# A nanobody against a UPF0235 protein

The target is a UPF0235 protein, SAMN02745702_02688, from Desulfovibrionaceae.

Target sequence: MPLPEYAKQHDSEHWTLDVWVQPGAKKSQVEGLHDGCLKIRLMAPAVENKANKALVAFIAKELSLKKNKVQIFRGEKNRRKTVMVEAGAEPSWPV

Starting nanobody: QVQLQESGGGLVQPGGSLRLSCAASGDFLRLPAVGWYRQAPGHQRELVAVKNVPDPDEYTESVKGRFTISRDNARKMVYLQMNSLKPEDTAVYYCNAKSRRLLDDGIKEYEYWGQGTQVTVSS

Modelled complex:
Amino acid sequence: MPLPEYAKQHDSEHWTLDVWVQPGAKKSQVEGLHDGCLKIRLMAPAVENKANKALVAFIAKELSLKKNKVQIFRGEKNRRKTVMVEAGAEPSWPV
Amino acid sequence: QVQLQESGGGLVQPGGSLRLSCAASGDFLRLPAVGWYRQAPGHQRELVAVKNVPDPDEYTESVKGRFTISRDNARKMVYLQMNSLKPEDTAVYYCNAKSRRLLDDGIKEYEYWGQGTQVTVSS
């Protein structure tokens, strides 16, 4: 199966997701694609550190990974972010 | 908490080859940038090569086509294959790694260095 547009494998253990994050939602959920990114609404205030921590937790849960396997690699101050994940097998992509 | 230990340095004739190794302890997979710097006597420490994830690898211009960096995630190793060595490559070579952690007050960057291994290219 080809990878989703927002996902890329870099080596046997490293994958990235390009995400588009909208904080301030009533619940956290994947909302499809936006401009080639995985669109995520977060139930978190629009405060950089709180939104970023909520994003890491949400992605870890969505991909069934421990939180320490997920990191924001780029865009910590922007809605568009690159998230890196450590996984020995291809994650189960939400869309 | 990452510790880095280099090996593989030595004396080699011009045109020869060496392979440097860097053994990492700790959370190697969380290191998106691992690489090599070098310092000759009387000179500033300079980048030689960096193995990046997800970004492209970097090489200083003077080593392109001669040096190849690689990483082995399973063994927690970084390698520098040095071919067509020149006297100008003589230096102490240092393994380097960087990590990022999301803390309560933001993202913090950490940098780690090995102790260095001497490479001498001489007739």
């Amino acid at each position: 199966m080809p990878l989703p547009e927002y996902a890329k494998q870099h080596d046997s253990e490293h994958w990235t997701l390009d995400v588009w994050v909208q904080p301030g939602a009533k619940k956290s959920q994947v909302e499809g694609l936006h401009d080639g990114c995985l669109k995520i609404r977060l139930m978190a205030p629009a405060v950089e550190n709180k939104a970023n921590k909520a994003l890491v937790a949400f992605i870890a849960k969505e991909l069934s990974l421990k939180k320490n396997k997920v990191q924001i690699f780029r865009g910590e101050k922007n809605r568009r972010k690159t998230v890196m994940v450590e996984a020995g097998a291809e994650p189960s992509w939400p869309v | 908490q990452v510790q880095l230990q280099e090996s593989g340095g030595g004396l080699v004739q011009p045109g020869g080859s060496l392979r440097l190794s860097c053994a990492a302890s700790g959370d190697f997979l969380r290191l998106p940038a691992v690489g090599w710097y070098r310092q000759a006597p009387g000179h500033q420490r300079e980048l030689v090569a960096v193995k990046n994830v997800p970004d492209p690898d970097e090489y200083t211009e003077s080593v392109k086509g001669r040096f190849t960096i690689s990483r082995d995630n399973a063994r927690k190793m970084v390698y520098l294959q040095m071919n067509s060595l020149k006297p100008e490559d003589t230096a102490v070579y240092y393994c380097n790694a960087k990590s990022r952690r999301l803390l309560d007050d933001g993202i913090k960057e950490y940098e780690y260095w090995g102790q260095g291994t001497q490479v001498t290219v001489s007739s």

The site spans several target strands, including H10, H14, F73, R74, M84 and E86, the loop residues E13 and E76, and a helical stretch carrying N49, N52 and K53. Numbering is sequential along each chain, with no antibody scheme applied.

All structures and effects on binding here come from prediction, so they are plausible estimates and not measurements. Each round makes one or more swaps in the template, the best design so far, and is judged against it.

## CDR3 and the helical edge

Round 1. If L102N+D104T+D105S goes ahead, the template is predicted to remain the better binder. In CDR3, L102 rests against target N52 and K53, while D104 forms a salt bridge with that lysine and a backbone hydrogen bond with target N49. The new N102 turns to target Q71 and the backbone of I72, T104 only grazes N49, and position 105 stays peripheral. Loosening from the helix is a likely cost, though the swaps cannot be judged separately.

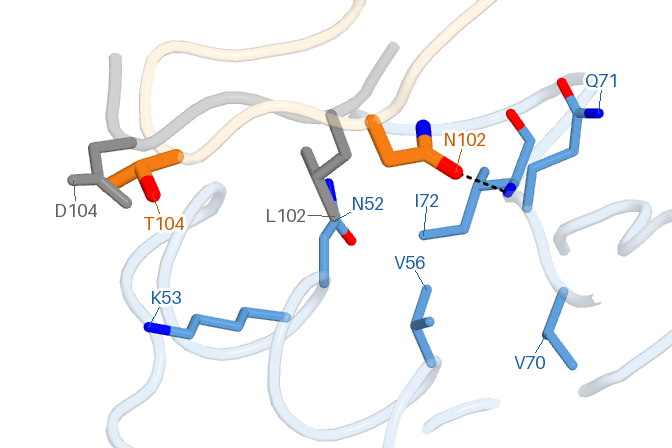
L102N and D104T near target N52, K53, Q71 and I72, with old side chains gray, new ones orange and target residues blue. These views use one predicted model apiece and draw its polar contacts as dashes; the description keeps to bonds found in a majority of the models.

Round 2. D27Y+D104G renders the binder less sticky toward the target in the model. Y27 in CDR1 removes a negative charge from beside target E86 but finds no stable partner. G104 keeps the backbone bond to target N49 and gives up the K53 salt bridge. The bridge from binder R100 to target E76 also disappears.

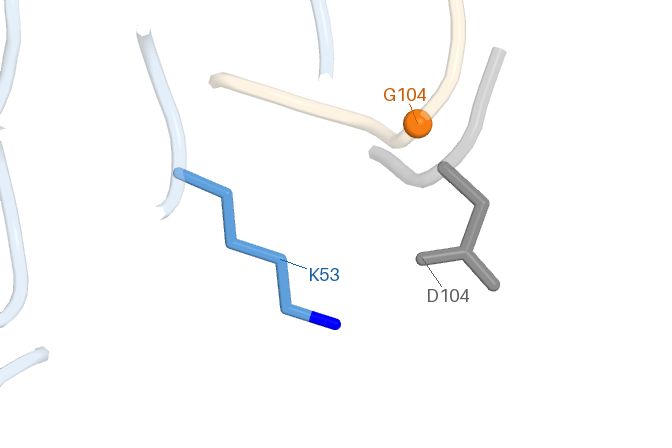
D104G beside target K53.

## CDR1 and CDR2 along the strands

Round 3. Swapped into the template, L29M+P54S+L102I is predicted to impair binding severely. The original residues serve all three loops: L29 lies against target E13, H14 and E86, P54 against H10, T16, F73 and M84, and L102 against the helix. The variant has no reliable docked position, so its contacts cannot show which swap matters.

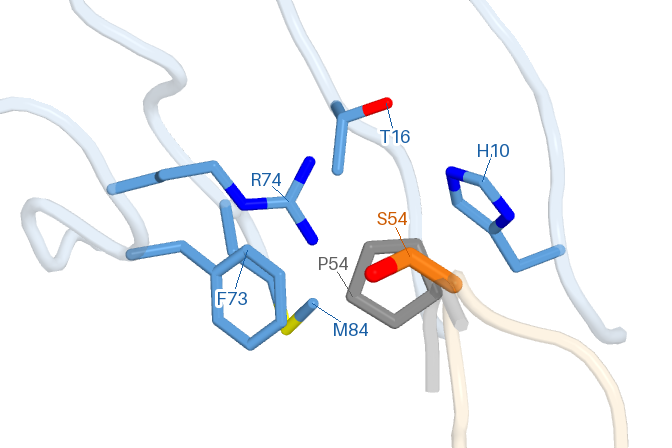
P54S among target H10, T16, F73, R74 and M84.

Round 4. With D27I+L29V+P32E, the template is expected to stay far ahead. Again the model cannot place the binder with confidence. Valine shortens the side chain at 29, and glutamate puts a charge where P32 meets the ring of target F73. Either could plausibly disturb CDR1.

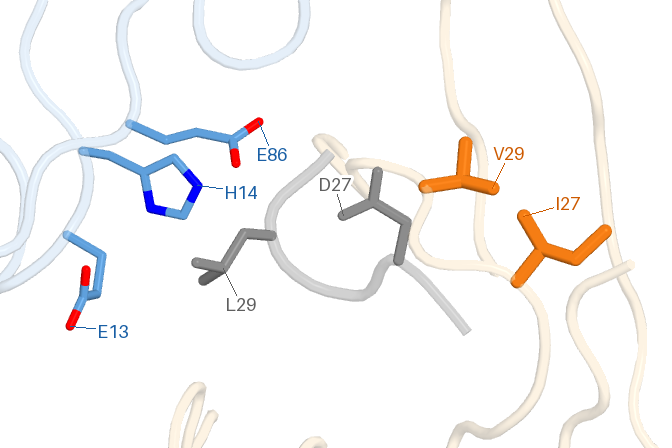
L29V and D27I near target E13, H14 and E86, with the variant laid onto the earlier design's pose.

Round 5. D27Y+P32Y leaves the binder about as sticky as before, by prediction. Y27 now hydrogen bonds to target K69 and E86, and Y32 takes over the contact with target F73. Binder R100 trades its E76 salt bridge for a place against F73, while binder D55 leaves that ring. Gains and losses may cancel, and the template is unchanged.

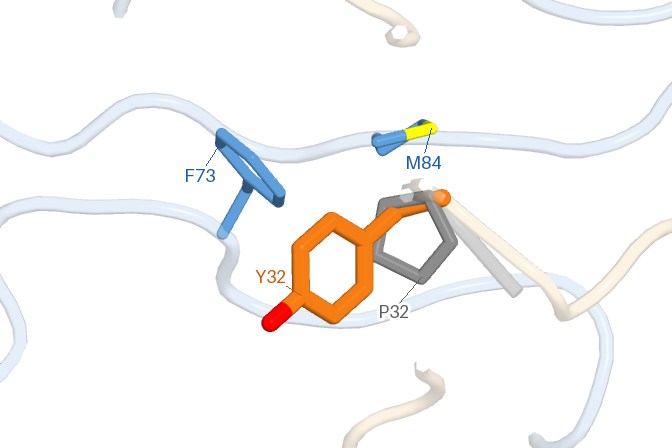
P32Y beside target F73 and M84.

## Along CDR3

Round 6. Swapped into the template, K108R has no appreciable effect on predicted binding. Neither side chain holds a lasting contact with the target, and the positive charge is conserved. The swap is not kept.

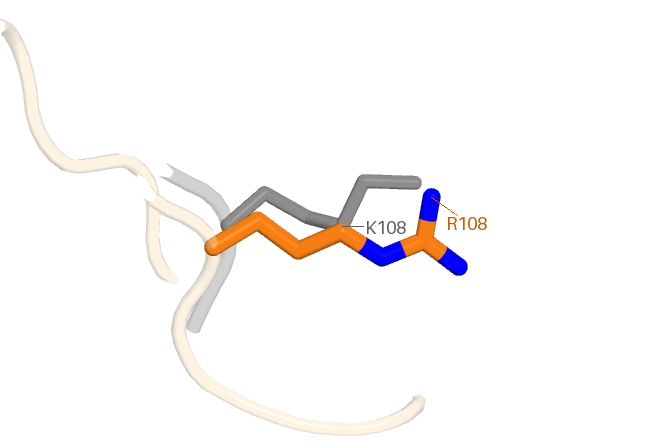
K108R, with no target residue close enough to be drawn.

Round 7. If D104G goes ahead alone, the template is predicted to be the better binder. The backbone bond to target N49 survives, but glycine cannot pair with K53. In CDR2, P54 also slips off target M84 and D55 off F73. This swap could account for the result of round 2, whether through lost charge or a more flexible loop.

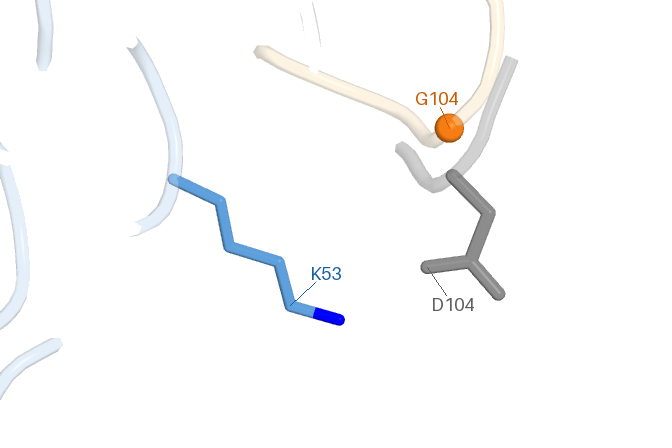
D104G near target K53.

Round 8. L102F+D104N makes the binder less sticky in the model. F102 covers target N52 and K53 much as leucine does. N104 resembles aspartate in shape but is neutral, and it only brushes target N49 and K53. The contacts point toward position 104, although neither swap is tested alone.

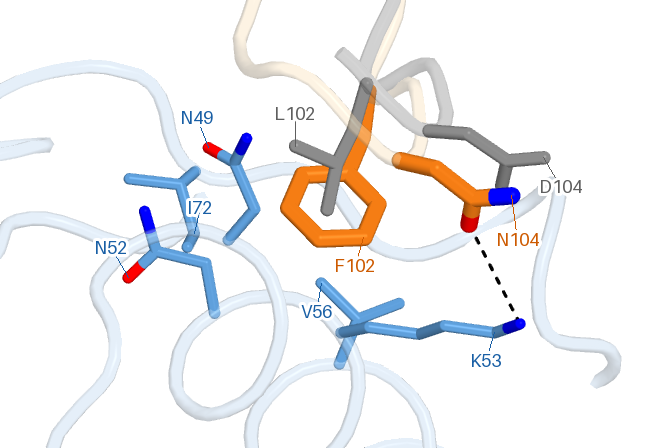
L102F and D104N near target N49, N52, K53, V56 and I72.

## The flanks of the site

Round 9. Placed in the template, L29A+R100N+D104Y sharply impairs computed binding. No dependable pose emerges. The swaps remove most of the side chain at 29, along with the charges that pair with target E76 and K53, so several causes are possible.

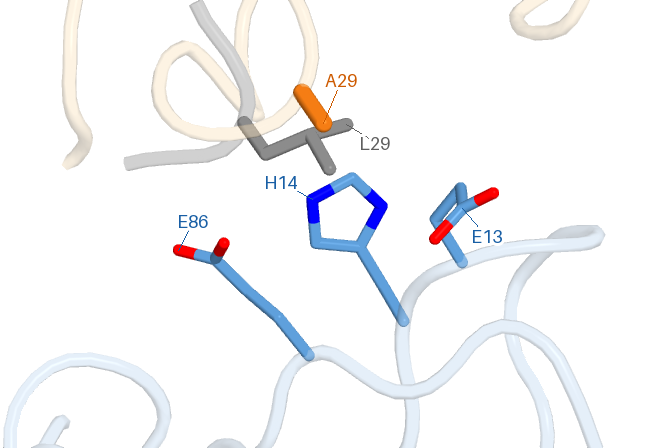
L29A near target E13, H14 and E86.

Round 10. With D55L, the template is expected to keep its lead. D55 in CDR2 both touches target F73 and forms a salt bridge with target R74. Leucine preserves only the ring contact, and CDR1 shifts, with L29 no longer packed against target H14 and P32 moving from F73 to M84. Beside an arginine, an acid seems more useful than added hydrophobic surface.

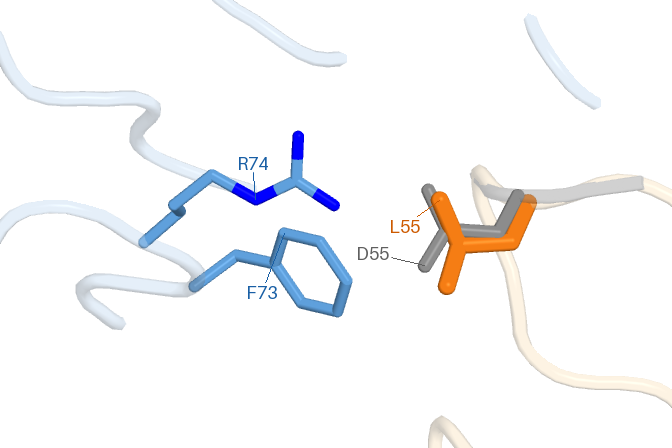
D55L beside target F73 and R74.

Round 11. I107A lowers the binder's predicted stickiness. I107 in CDR3 leans on target E76, which alanine can scarcely reach, and the CDR2 contacts from P54 to target M84 and D55 to F73 are lost too. Glutamate has nonpolar carbons behind its charge, so a bulky hydrophobic neighbor may help seat the loop.

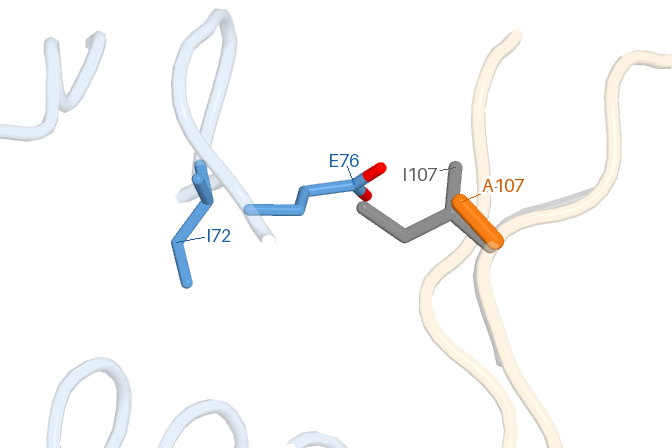
I107A near target I72 and E76.

Round 12. Swapped into the template, L29P is predicted to damage binding greatly. The model finds no trustworthy arrangement for the pair. L29 supplies both side-chain packing and a backbone hydrogen bond to target H14. Proline lacks an amide hydrogen and restricts the backbone, so it may spoil both.

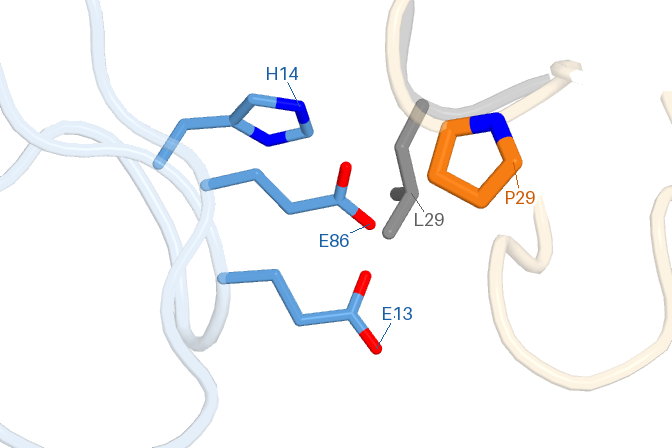
L29P near target E13, H14 and E86.

## The face around target H14 and F73

Round 13. If D27Y+P32Y+V53I goes ahead, the template is predicted to be outperformed. The tyrosines behave much as in round 5, with Y27 also lying against target E86. I53 in CDR2 meets the same target residues as valine: H10, H14 and M84. Since the tyrosines alone make little difference, V53I supplies the gain in their company, perhaps because its extra carbon fills this patch more snugly. All three swaps enter the template.

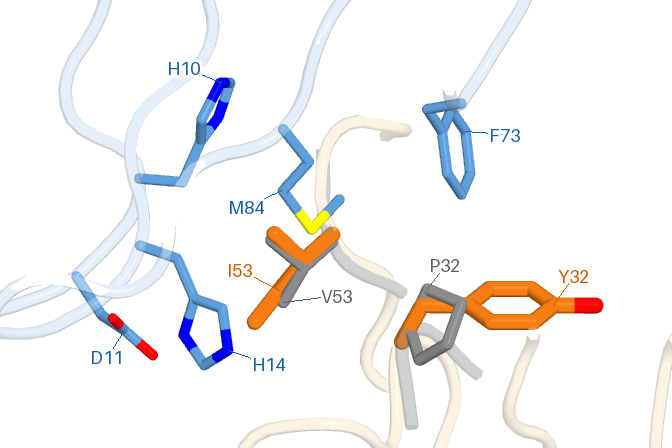
V53I and P32Y near target H10, D11, H14, F73 and M84.

Round 14. N52I renders the binder stickier in the model. The binder's N52 has no steady partner, whereas isoleucine settles against target F73. Binder R100 leaves that ring and P54 leaves target H10, but a nonpolar side chain on an aromatic surface appears to be worth more. I52 joins the template.

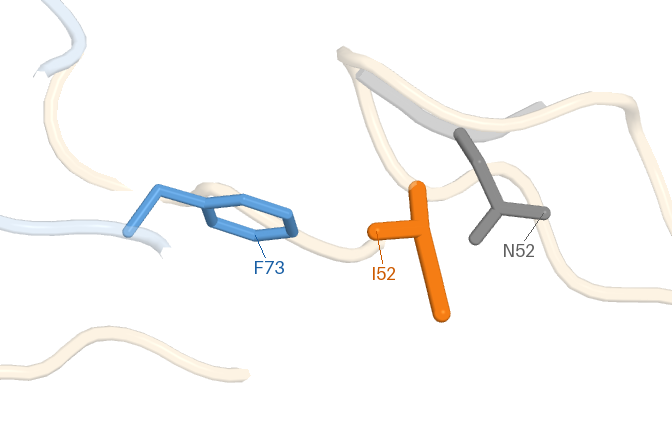
N52I beside target F73.

## The rim of the interface

Round 15. Swapped into the template, D104S leaves predicted binding about the same. Serine keeps the backbone bond to target N49 without the K53 salt bridge. Meanwhile, binder R100 returns to target F73 and I107 gains a backbone hydrogen bond to E76. These contacts, or the reworked CDR1 and CDR2, may compensate, so the bridge is not indispensable. The template retains D104.

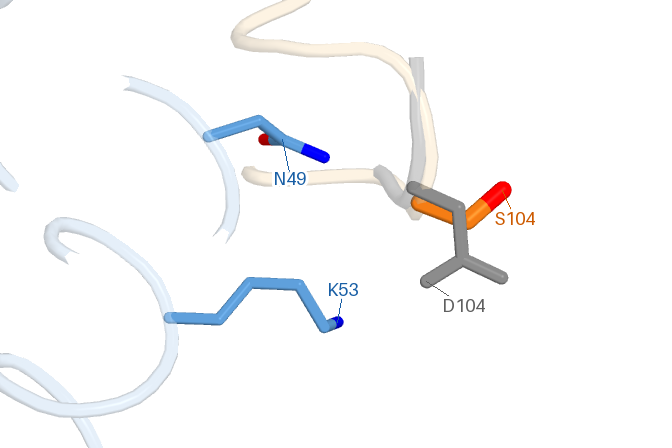
D104S near target N49 and K53.

Round 16. With L29D, the template is expected to be the better binder. Aspartate keeps the backbone bond to target H14 but places a negative charge near target E13 and E86. Binder Y27 also loses its hold on K69 and E86. Repulsion and lost leucine packing probably both contribute.

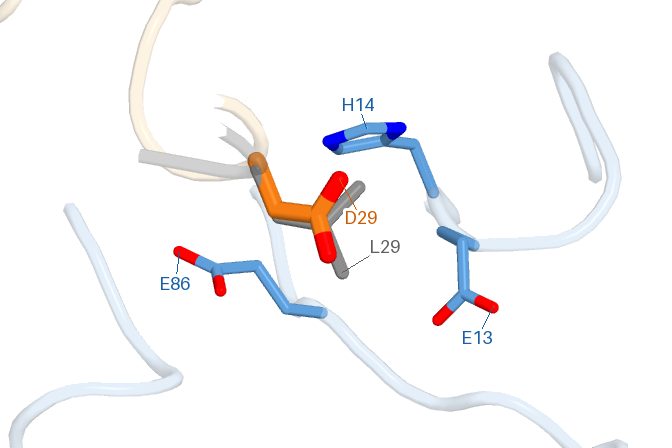
L29D among target E13, H14 and E86.

Round 17. Y27G makes the binder no more or less sticky, as far as the prediction can tell. Glycine gives up the tyrosine's bonds to target K69 and E86, and binder R30 loses its bond to the backbone of target N68. Such exposed hydrogen bonds compete with water and may be worth little. Y27 stays in the template.

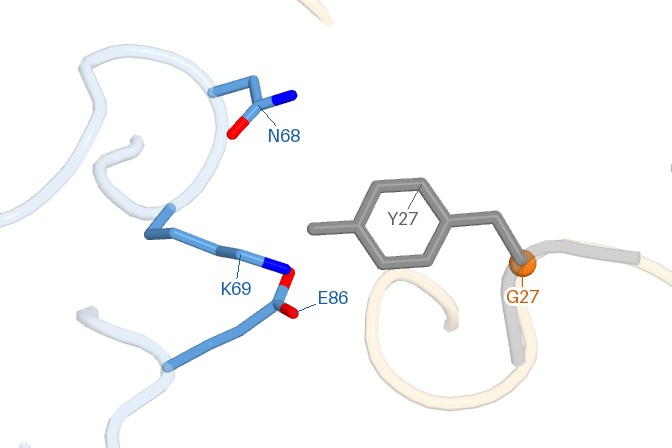
Y27G near target N68, K69 and E86.

## CDR2 beside target T16 and M84

Round 18. Placed in the template, P54S+G106Y is predicted to weaken binding greatly. P54 sits against target T16, F73 and M84, but serine settles against H10 instead. Position 106 in CDR3 only skims target N49 with either residue. A hydroxyl may suit the largely nonpolar patch poorly, though replacing glycine could also strain CDR3.

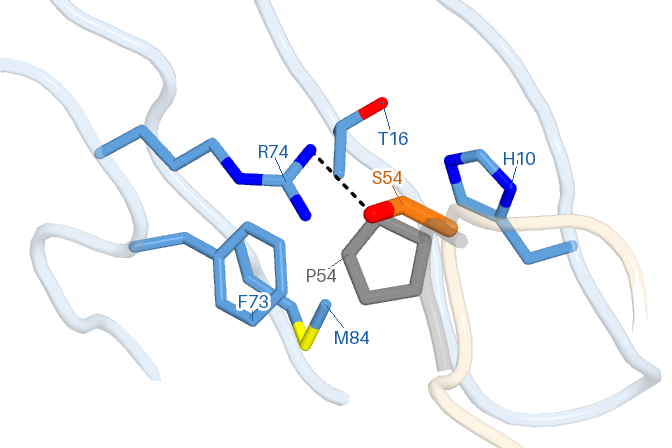
P54S near target H10, T16, F73, R74 and M84.

Round 19. If P54A+K98R goes ahead, the template is predicted to be outperformed. A54 lies against target H10 and F73, giving up T16 and M84, while position 98 in CDR3 has no steady contact before or after. The contacts do not explain the gain, and neither swap is isolated. Proline is evidently not required, and alanine may suit because it is small and nonpolar. Both swaps are kept.

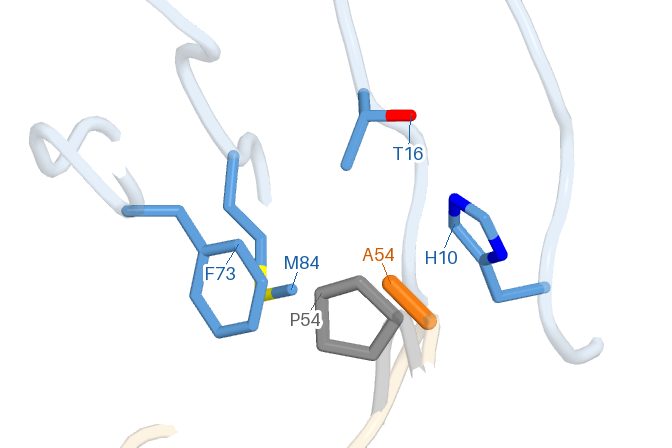
P54A near target H10, T16, F73 and M84.

## What the target wants

The best design overall carries D27Y+P32Y+N52I+V53I+P54A+K98R. It has a confidently modelled interface and is predicted to bind far better than the starting nanobody.

Final nanobody: QVQLQESGGGLVQPGGSLRLSCAASGYFLRLYAVGWYRQAPGHQRELVAVKIIADPDEYTESVKGRFTISRDNARKMVYLQMNSLKPEDTAVYYCNARSRRLLDDGIKEYEYWGQGTQVTVSS

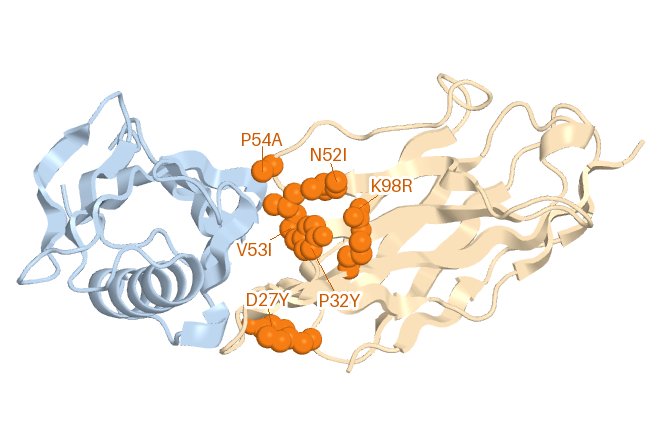
The final complex, with the target pale blue, the binder pale orange and side chains that differ from the start as orange spheres.

The predictions favor a nonpolar center in CDR2: isoleucine at 52 against target F73, isoleucine at 53 against H10, H14 and M84, and alanine or proline at 54. Binder Y32 also covers F73, and an acid at 55 pairs with target R74. In CDR1 they favor leucine at 29, with its backbone bonded to target H14, since every variant replacing it fares worse.

In CDR3 they favor a bulky hydrophobic residue at 107 against target E76. L102 rests on target N52, K53 and V56, though it is never changed alone. Position 104 takes aspartate opposite target K53, or serine in the later template, with the backbone bonded to N49. Positions 27 and 108 appear more tolerant.

The predictions argue against proline or an acid at 29, leucine at 55, alanine at 107 and glycine at 104. Serine at 54 is also suspect, although it is only ever seen alongside other swaps.